# A nanobody against an anti-sigma factor antagonist

Target, the anti-sigma factor antagonist from Ignavibacteria bacterium: MNGKFTIEQFQNYCKITVLEHMAAAPLTIEFKNLIDDVIKRNKCKKILFDLTHVEFVDSSFIGAIVYAYKNLNNIGGKISVVVKSAMVYDRFMVSQLDRLFKISSNYEDAESYIKE

Starting nanobody, numbered sequentially along the chain: EVQLQASGGGFVQPGGSLRLSCAASGYTLSSYAVGWFRQAPGKEREFVSAITAGSNPRTYYADSVKGRFTISRDNSKNTVYLQMNSLRAEDTATYYCAPLALRSGGGVGFDVAYWGQGTQVTVSS

All structures and outcomes here are computed predictions, and none has been tested experimentally.

## CDR3 and CDR2 at target F56, D90 and R91

The first candidate carries V108D and F110M in CDR3. In the starting design, which serves as the baseline, V108 makes a backbone hydrogen bond to target R91, and F110 packs against target F56 and M87. The variant is predicted to bind far less tightly than the baseline. No reliable pose emerges, so the contacts cannot show whether the new charge or the missing ring matters more.

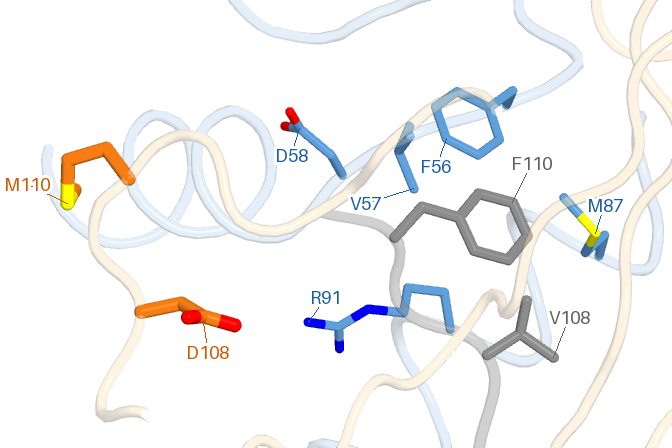
F110M and V108D overlaid on the earlier pose near target F56, M87 and R91, with old side chains gray, new ones orange and target residues blue. Here and below, any dashes link polar atoms that lie close in one sampled model; some don't hold up in repeat predictions, and the text doesn't count them.

The next candidate pairs G107E, at a glycine that grazes target V94, with F110I. Predicted binding is impaired. Neither new residue keeps a steady target contact. Isoleucine is hydrophobic but may lack the reach and flat face that phenylalanine offers target F56 and M87, although the glutamate could also contribute.

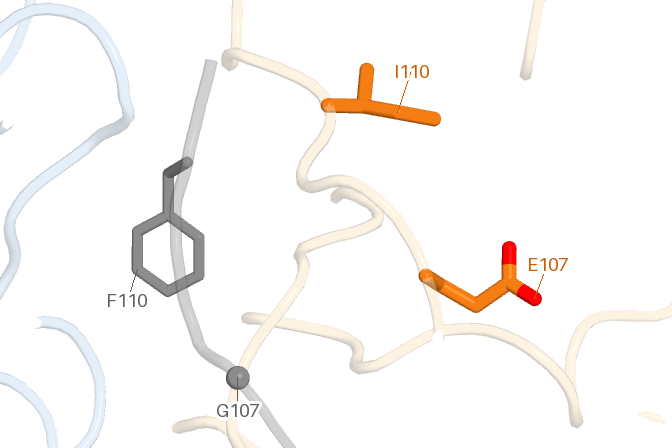
F110I and G107E, with no target residue near enough to be drawn.

R58H, V108M and G109E come together. Binder R58, in CDR2, forms a salt bridge with target D90, while V108 bonds to target R91 through its backbone and G109 brushes the same arginine. The substitutions leave a much weaker predicted binder, with no dependable placement on the target. Histidine is shorter than arginine and mostly neutral, so the salt bridge is a plausible casualty.

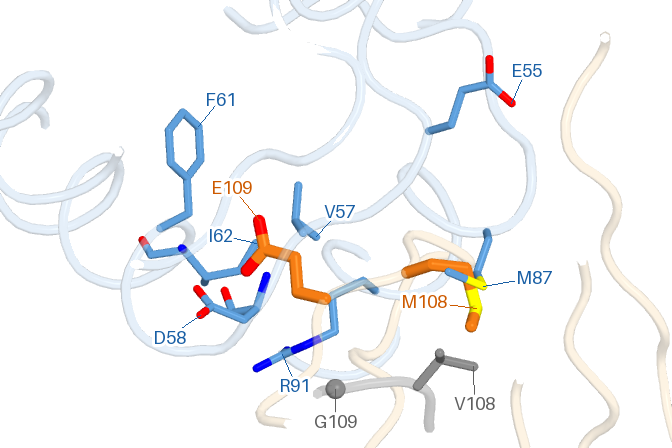
V108M and G109E overlaid on the earlier pose near target V57, D58, M87 and R91.

R58Y, V108D and G109E alter those same three contacts. The computed verdict is a severely impaired binder, and the pose is again uncertain. Tyrosine cannot form a salt bridge, and two added carboxylates may be unwelcome in a loop that already holds binder D111 close to target D58.

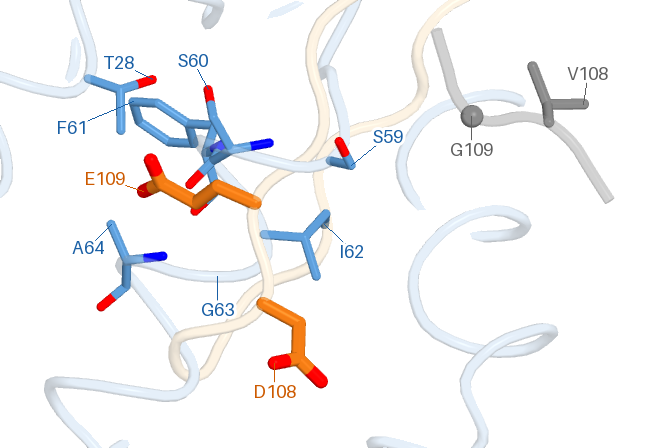
V108D and G109E overlaid on the earlier pose near target S59, S60, F61 and I62.

## CDR3 between target S59 and S95

G106S replaces a glycine with no steady target contact, and V108G removes the side chain from the residue bonded to target R91. The modelled complex is tighter than that of the baseline, and both substitutions are carried forward. S106 lightly touches target I62 and S95, the G108 backbone hydrogen-bonds to both R91 and S95 of the target, and binder R103 now packs on target S59. Glycine may let the loop settle closer to the helix, though its effect is not separated from that of the serine.

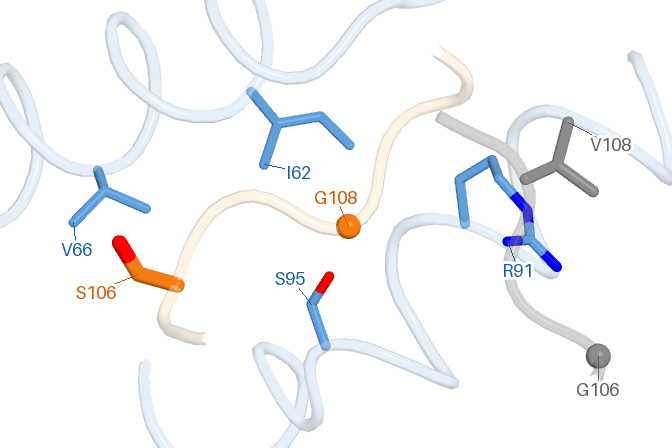
V108G and G106S with target I62, V66, R91 and S95.

R103K, F110L and D111W are tried on this new baseline. Here R103 and D111 both hydrogen-bond to target S59, while F110 packs on target F56, M87 and R91 and makes a backbone-to-backbone hydrogen bond with target V57. Binding is predicted to be strongly impaired, and the variant cannot be placed with confidence. Changing both partners of target S59 along with the aromatic ring probably disturbs too much of the loop's support.

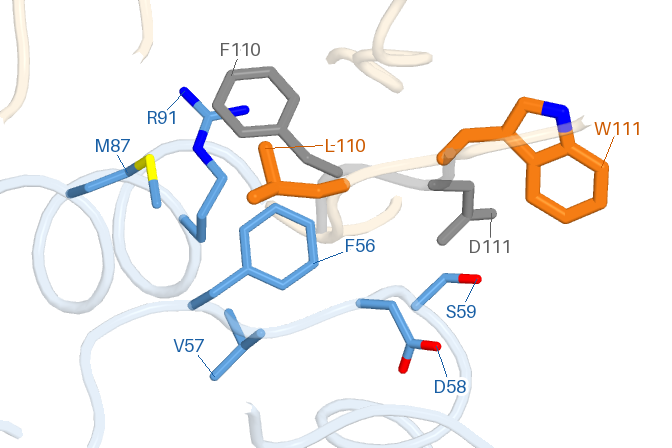
F110L and D111W overlaid on the earlier pose near target F56, D58, S59 and M87.

G109D accompanies F110L, which again replaces the ring against target F56 and M87. G109 lies in light contact with target V57, D58, S59, I62 and R91. The pair leaves a far weaker predicted binder with no trustworthy pose. A glycine with such close neighbours may have little room for a side chain, and leucine supplies less packing surface than phenylalanine.

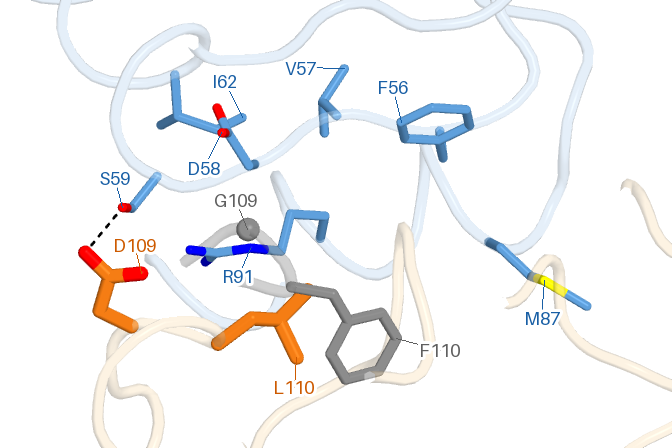
F110L and G109D with target F56, V57, D58, M87 and R91.

## The flanks of CDR3, and CDR1

R103L replaces the arginine that packs on and hydrogen-bonds to target S59, and V112Y enlarges a residue that skims target F56. The predicted verdict is a greatly impaired binder. The pose shifts: L103 packs on target M87 and R91, and Y112 has no steady contact. Binder G108 loses both backbone hydrogen bonds, and F110 no longer packs on target F56. The leucine's new packing apparently cannot compensate for these losses.

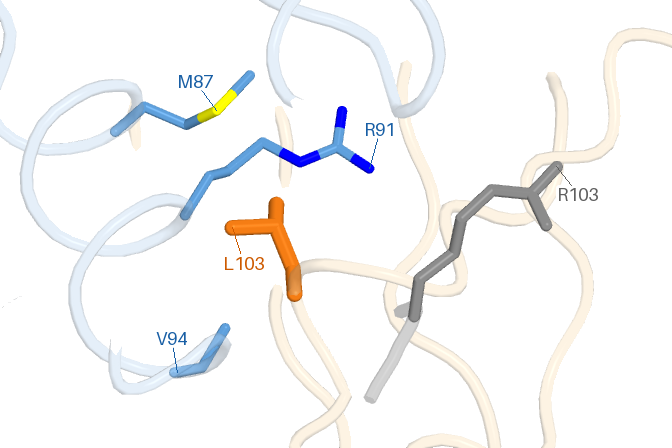
R103L with target M87, R91 and V94.

S31K in CDR1 is combined with A101T and L102Y in CDR3. Neither S31 nor A101 contacts the target steadily, and L102 only brushes target R91. This variant is predicted to bind more tightly than the baseline, and all three substitutions are kept. Y102 packs on target R91, while K31 and T101 remain without steady contacts and binder R103 gives up its packing on target S59. An aromatic ring suits the flat, charged end of arginine, which makes the tyrosine a likely contributor, although it is not tested alone.

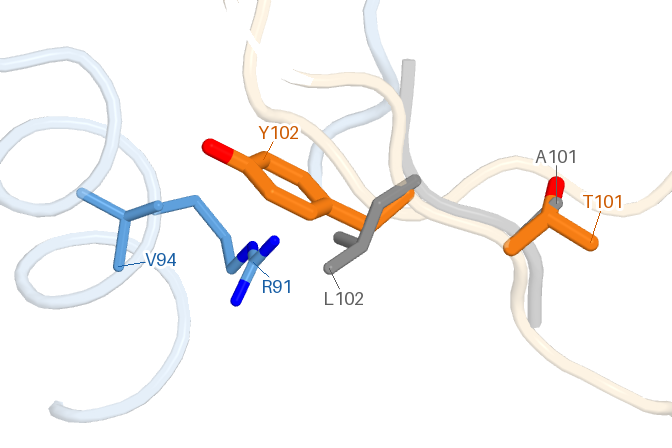
L102Y and A101T with target R91 and V94.

## CDR3 residues 103 to 111 around target S59 and I62

The updated baseline receives G107R, G108W and D111V. G107 grazes target S59, I62 and S95, G108 hydrogen-bonds to target R91 and S95, and D111 bonds to the side chain and backbone of target S59. Modelled binding is heavily impaired, with no well-defined pose. Two bulky side chains probably crowd the turn, and valine has no polar group to offer the serine.

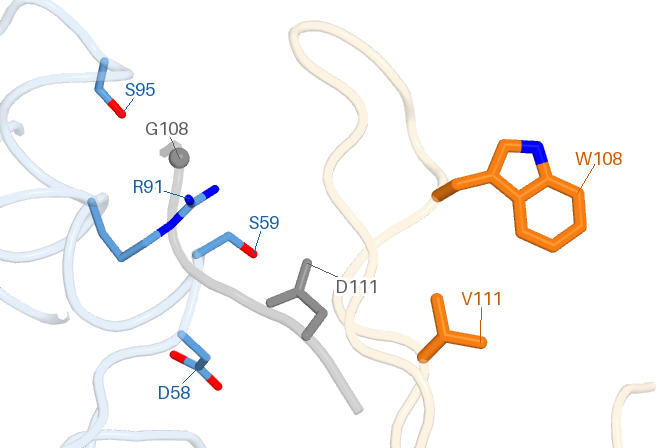
G108W and D111V overlaid on the earlier pose near target D58, S59, R91 and S95.

R103T changes a residue that now has no steady target contact, and G107M extends the glycine beside target I62. They leave a weaker predicted binder. T103 makes no steady contact either, M107 packs on target I62, G63 and V66, and binder Y102 loses its packing on target R91. Methionine suits this hydrophobic patch, but reaching it may cost the loop its fit elsewhere.

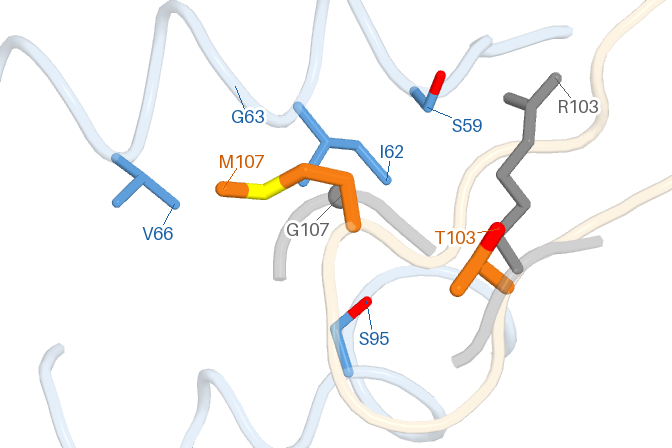
G107M and R103T with target S59, I62, G63 and V66.

F110M and D111Y replace the ring on target F56, M87 and R91 and the carboxylate bonded to target S59. The computed verdict is a much poorer binder, for which no pose is reliable. Flexible methionine may fill the aromatic site badly, and tyrosine is probably too long to reproduce the aspartate's hydrogen bonds.

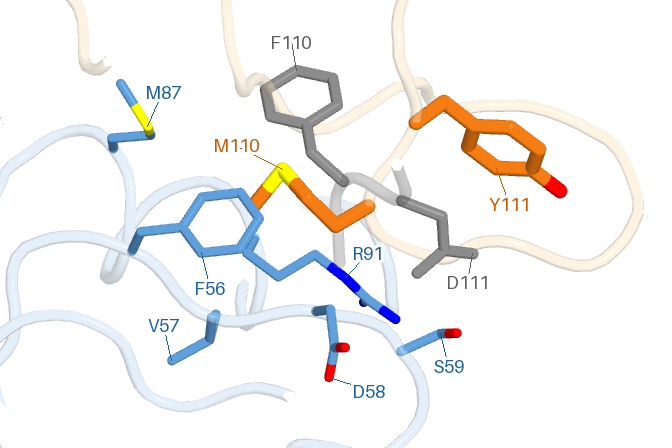
F110M and D111Y with target F56, D58, S59, M87 and R91.

G108L adds a side chain where the backbone bonds to target R91 and S95. It comes with D111N, which neutralises the partner of target S59 lying near the like charge of target D58. The complex is predicted to be less tight than the baseline's. N111 preserves both hydrogen bonds to the serine, but L108 loses its backbone bonds and only brushes target S59, R91 and S95. This points to the leucine as the likelier cause.

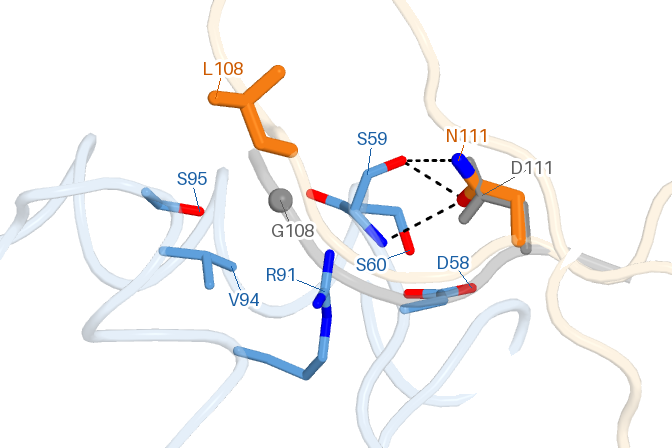
G108L and D111N with target D58, S59, R91 and S95.

## Target D90, R91 and the V57 backbone

R58K shortens the binder's salt-bridge partner for target D90, and G109D charges the glycine lying between target V57 and R91. Predicted binding is sharply impaired. K58 keeps the bridge, D109 packs on target R91 and forms a salt bridge with it, and binder D111 gains packing on target S59. However, the binder loses Y102 packing on target R91, the G108 bond to target S95 and the F110 bond to target V57. The aspartate seems to gain its ion pair by displacing the loop.

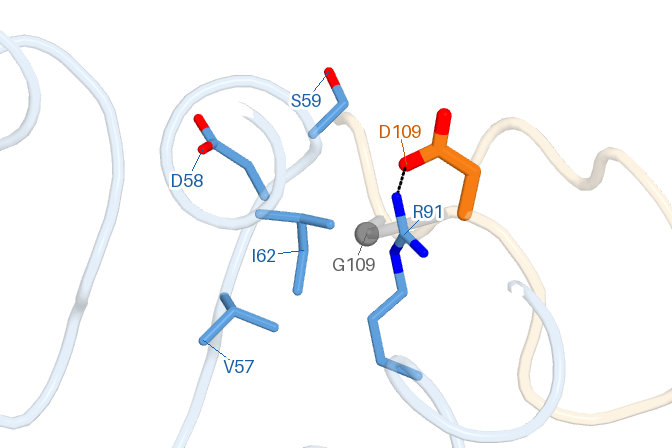
G109D with target V57, D58, S59, I62 and R91.

G107T, F110Y and D111E modify the glycine near target I62, the ring on target F56 and M87, and the aspartate at target S59. The result is a weaker predicted binder. T107 packs on target I62 and hydrogen-bonds to target S59 and S95. Y110 retains the ring's packing and bonds to target R91, but lacks the backbone bond to target V57. E111 loses the bond to the backbone of target S59, and binder Y102 stops packing on target R91. The added contacts appear not to make up for those lost.

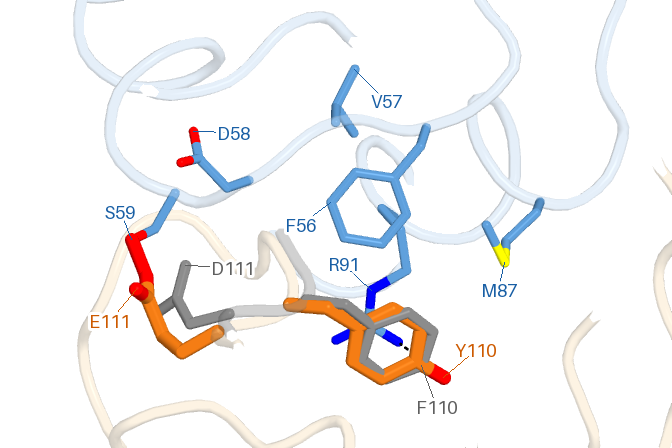
F110Y and D111E with target F56, V57, S59, M87 and R91.

G107L enlarges the glycine that skims target S59, I62 and S95, while D111R reverses the charge beside target D58. The modelled verdict is a severely impaired binder. L107 only grazes target S59, V66 and L97, and R111 brushes target S59 and S60 without forming a salt bridge. Binder A50 gains packing on target M87, but F110 loses its bond to target V57. Hydrogen bonding to the serine may matter more at position 111 than a complementary charge.

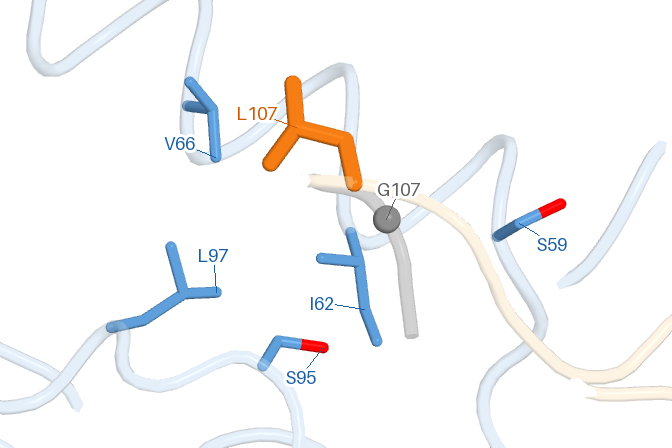
G107L with target S59, I62, V66, S95 and L97.

G107T and G108K replace the adjacent glycines facing target I62, R91 and S95. The variant is predicted to bind much less tightly than the baseline. T107 packs on target I62 and binder A50 on target M87, but K108 merely touches target S59. The backbone bonds from position 108 disappear, as does the one between F110 and target V57. The turn probably depends on glycine's flexibility, and lysine also brings a like charge toward target R91.

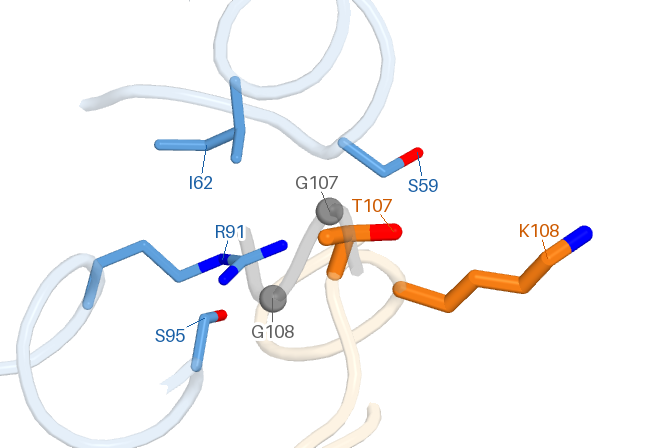
G107T and G108K with target S59, I62, R91 and S95.

L100M, G109N and F110L change two residues that pack on target F56, together with the glycine next to target V57. Computed binding is greatly impaired, and the binder has no settled placement. Altering both hydrophobic contacts while crowding position 109 could explain this, though the individual effects are unresolved.

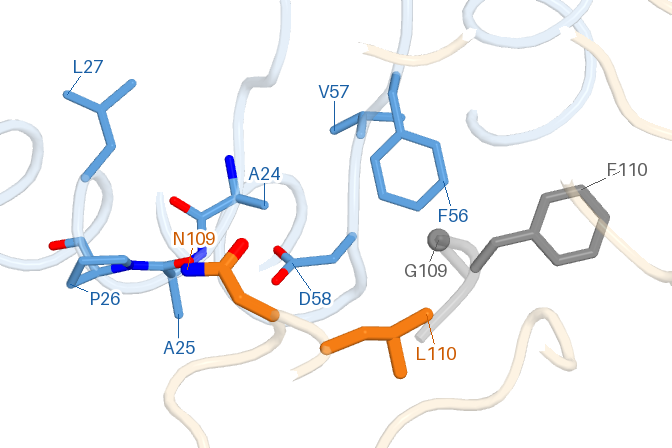
F110L and G109N overlaid on the earlier pose near target F56, V57 and D58.

## The interface as a whole

The best design carries S31K, A101T, L102Y, G106S and V108G. It is predicted to bind far better than the starting nanobody, with moderate confidence in the modelled interface.

Its sequence is: EVQLQASGGGFVQPGGSLRLSCAASGYTLSKYAVGWFRQAPGKEREFVSAITAGSNPRTYYADSVKGRFTISRDNSKNTVYLQMNSLRAEDTATYYCAPLTYRSGSGGGFDVAYWGQGTQVTVSS

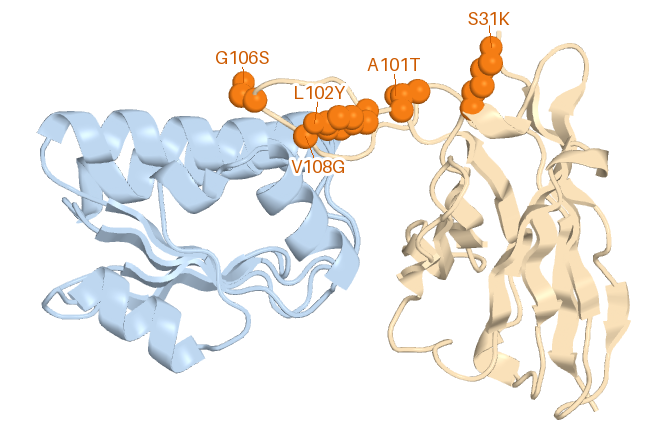
The final complex, with the target pale blue, the binder pale orange and side chains that differ from the start as orange spheres.

The predictions favor a hydrophobic, largely aromatic cover for target F56 and M87. Binder F110 packs on both and pairs its backbone with target V57, supported by L100 and framework F37, F47 and Y60. Every candidate replacing F110 fares worse, although each carries other substitutions. The framework, including the salt bridge from binder D63 to target K84, is never varied.

Along the target's helix, the favored design has a positive residue, binder R58, facing D90 and an aromatic ring, binder Y102, against R91. At target S59, the predictions favor a short hydrogen-bonding side chain at binder position 111: aspartate serves despite the nearby target D58, and asparagine keeps the same bonds.

The predictions also favor a compact CDR3 turn, with serine at 106 and glycines at 107 to 109, where the backbone of G108 can reach target R91 and S95. They argue against adding bulk or charge to those glycines, even for new packing on target I62 or a salt bridge to target R91, since such gains come with the loss of existing loop contacts.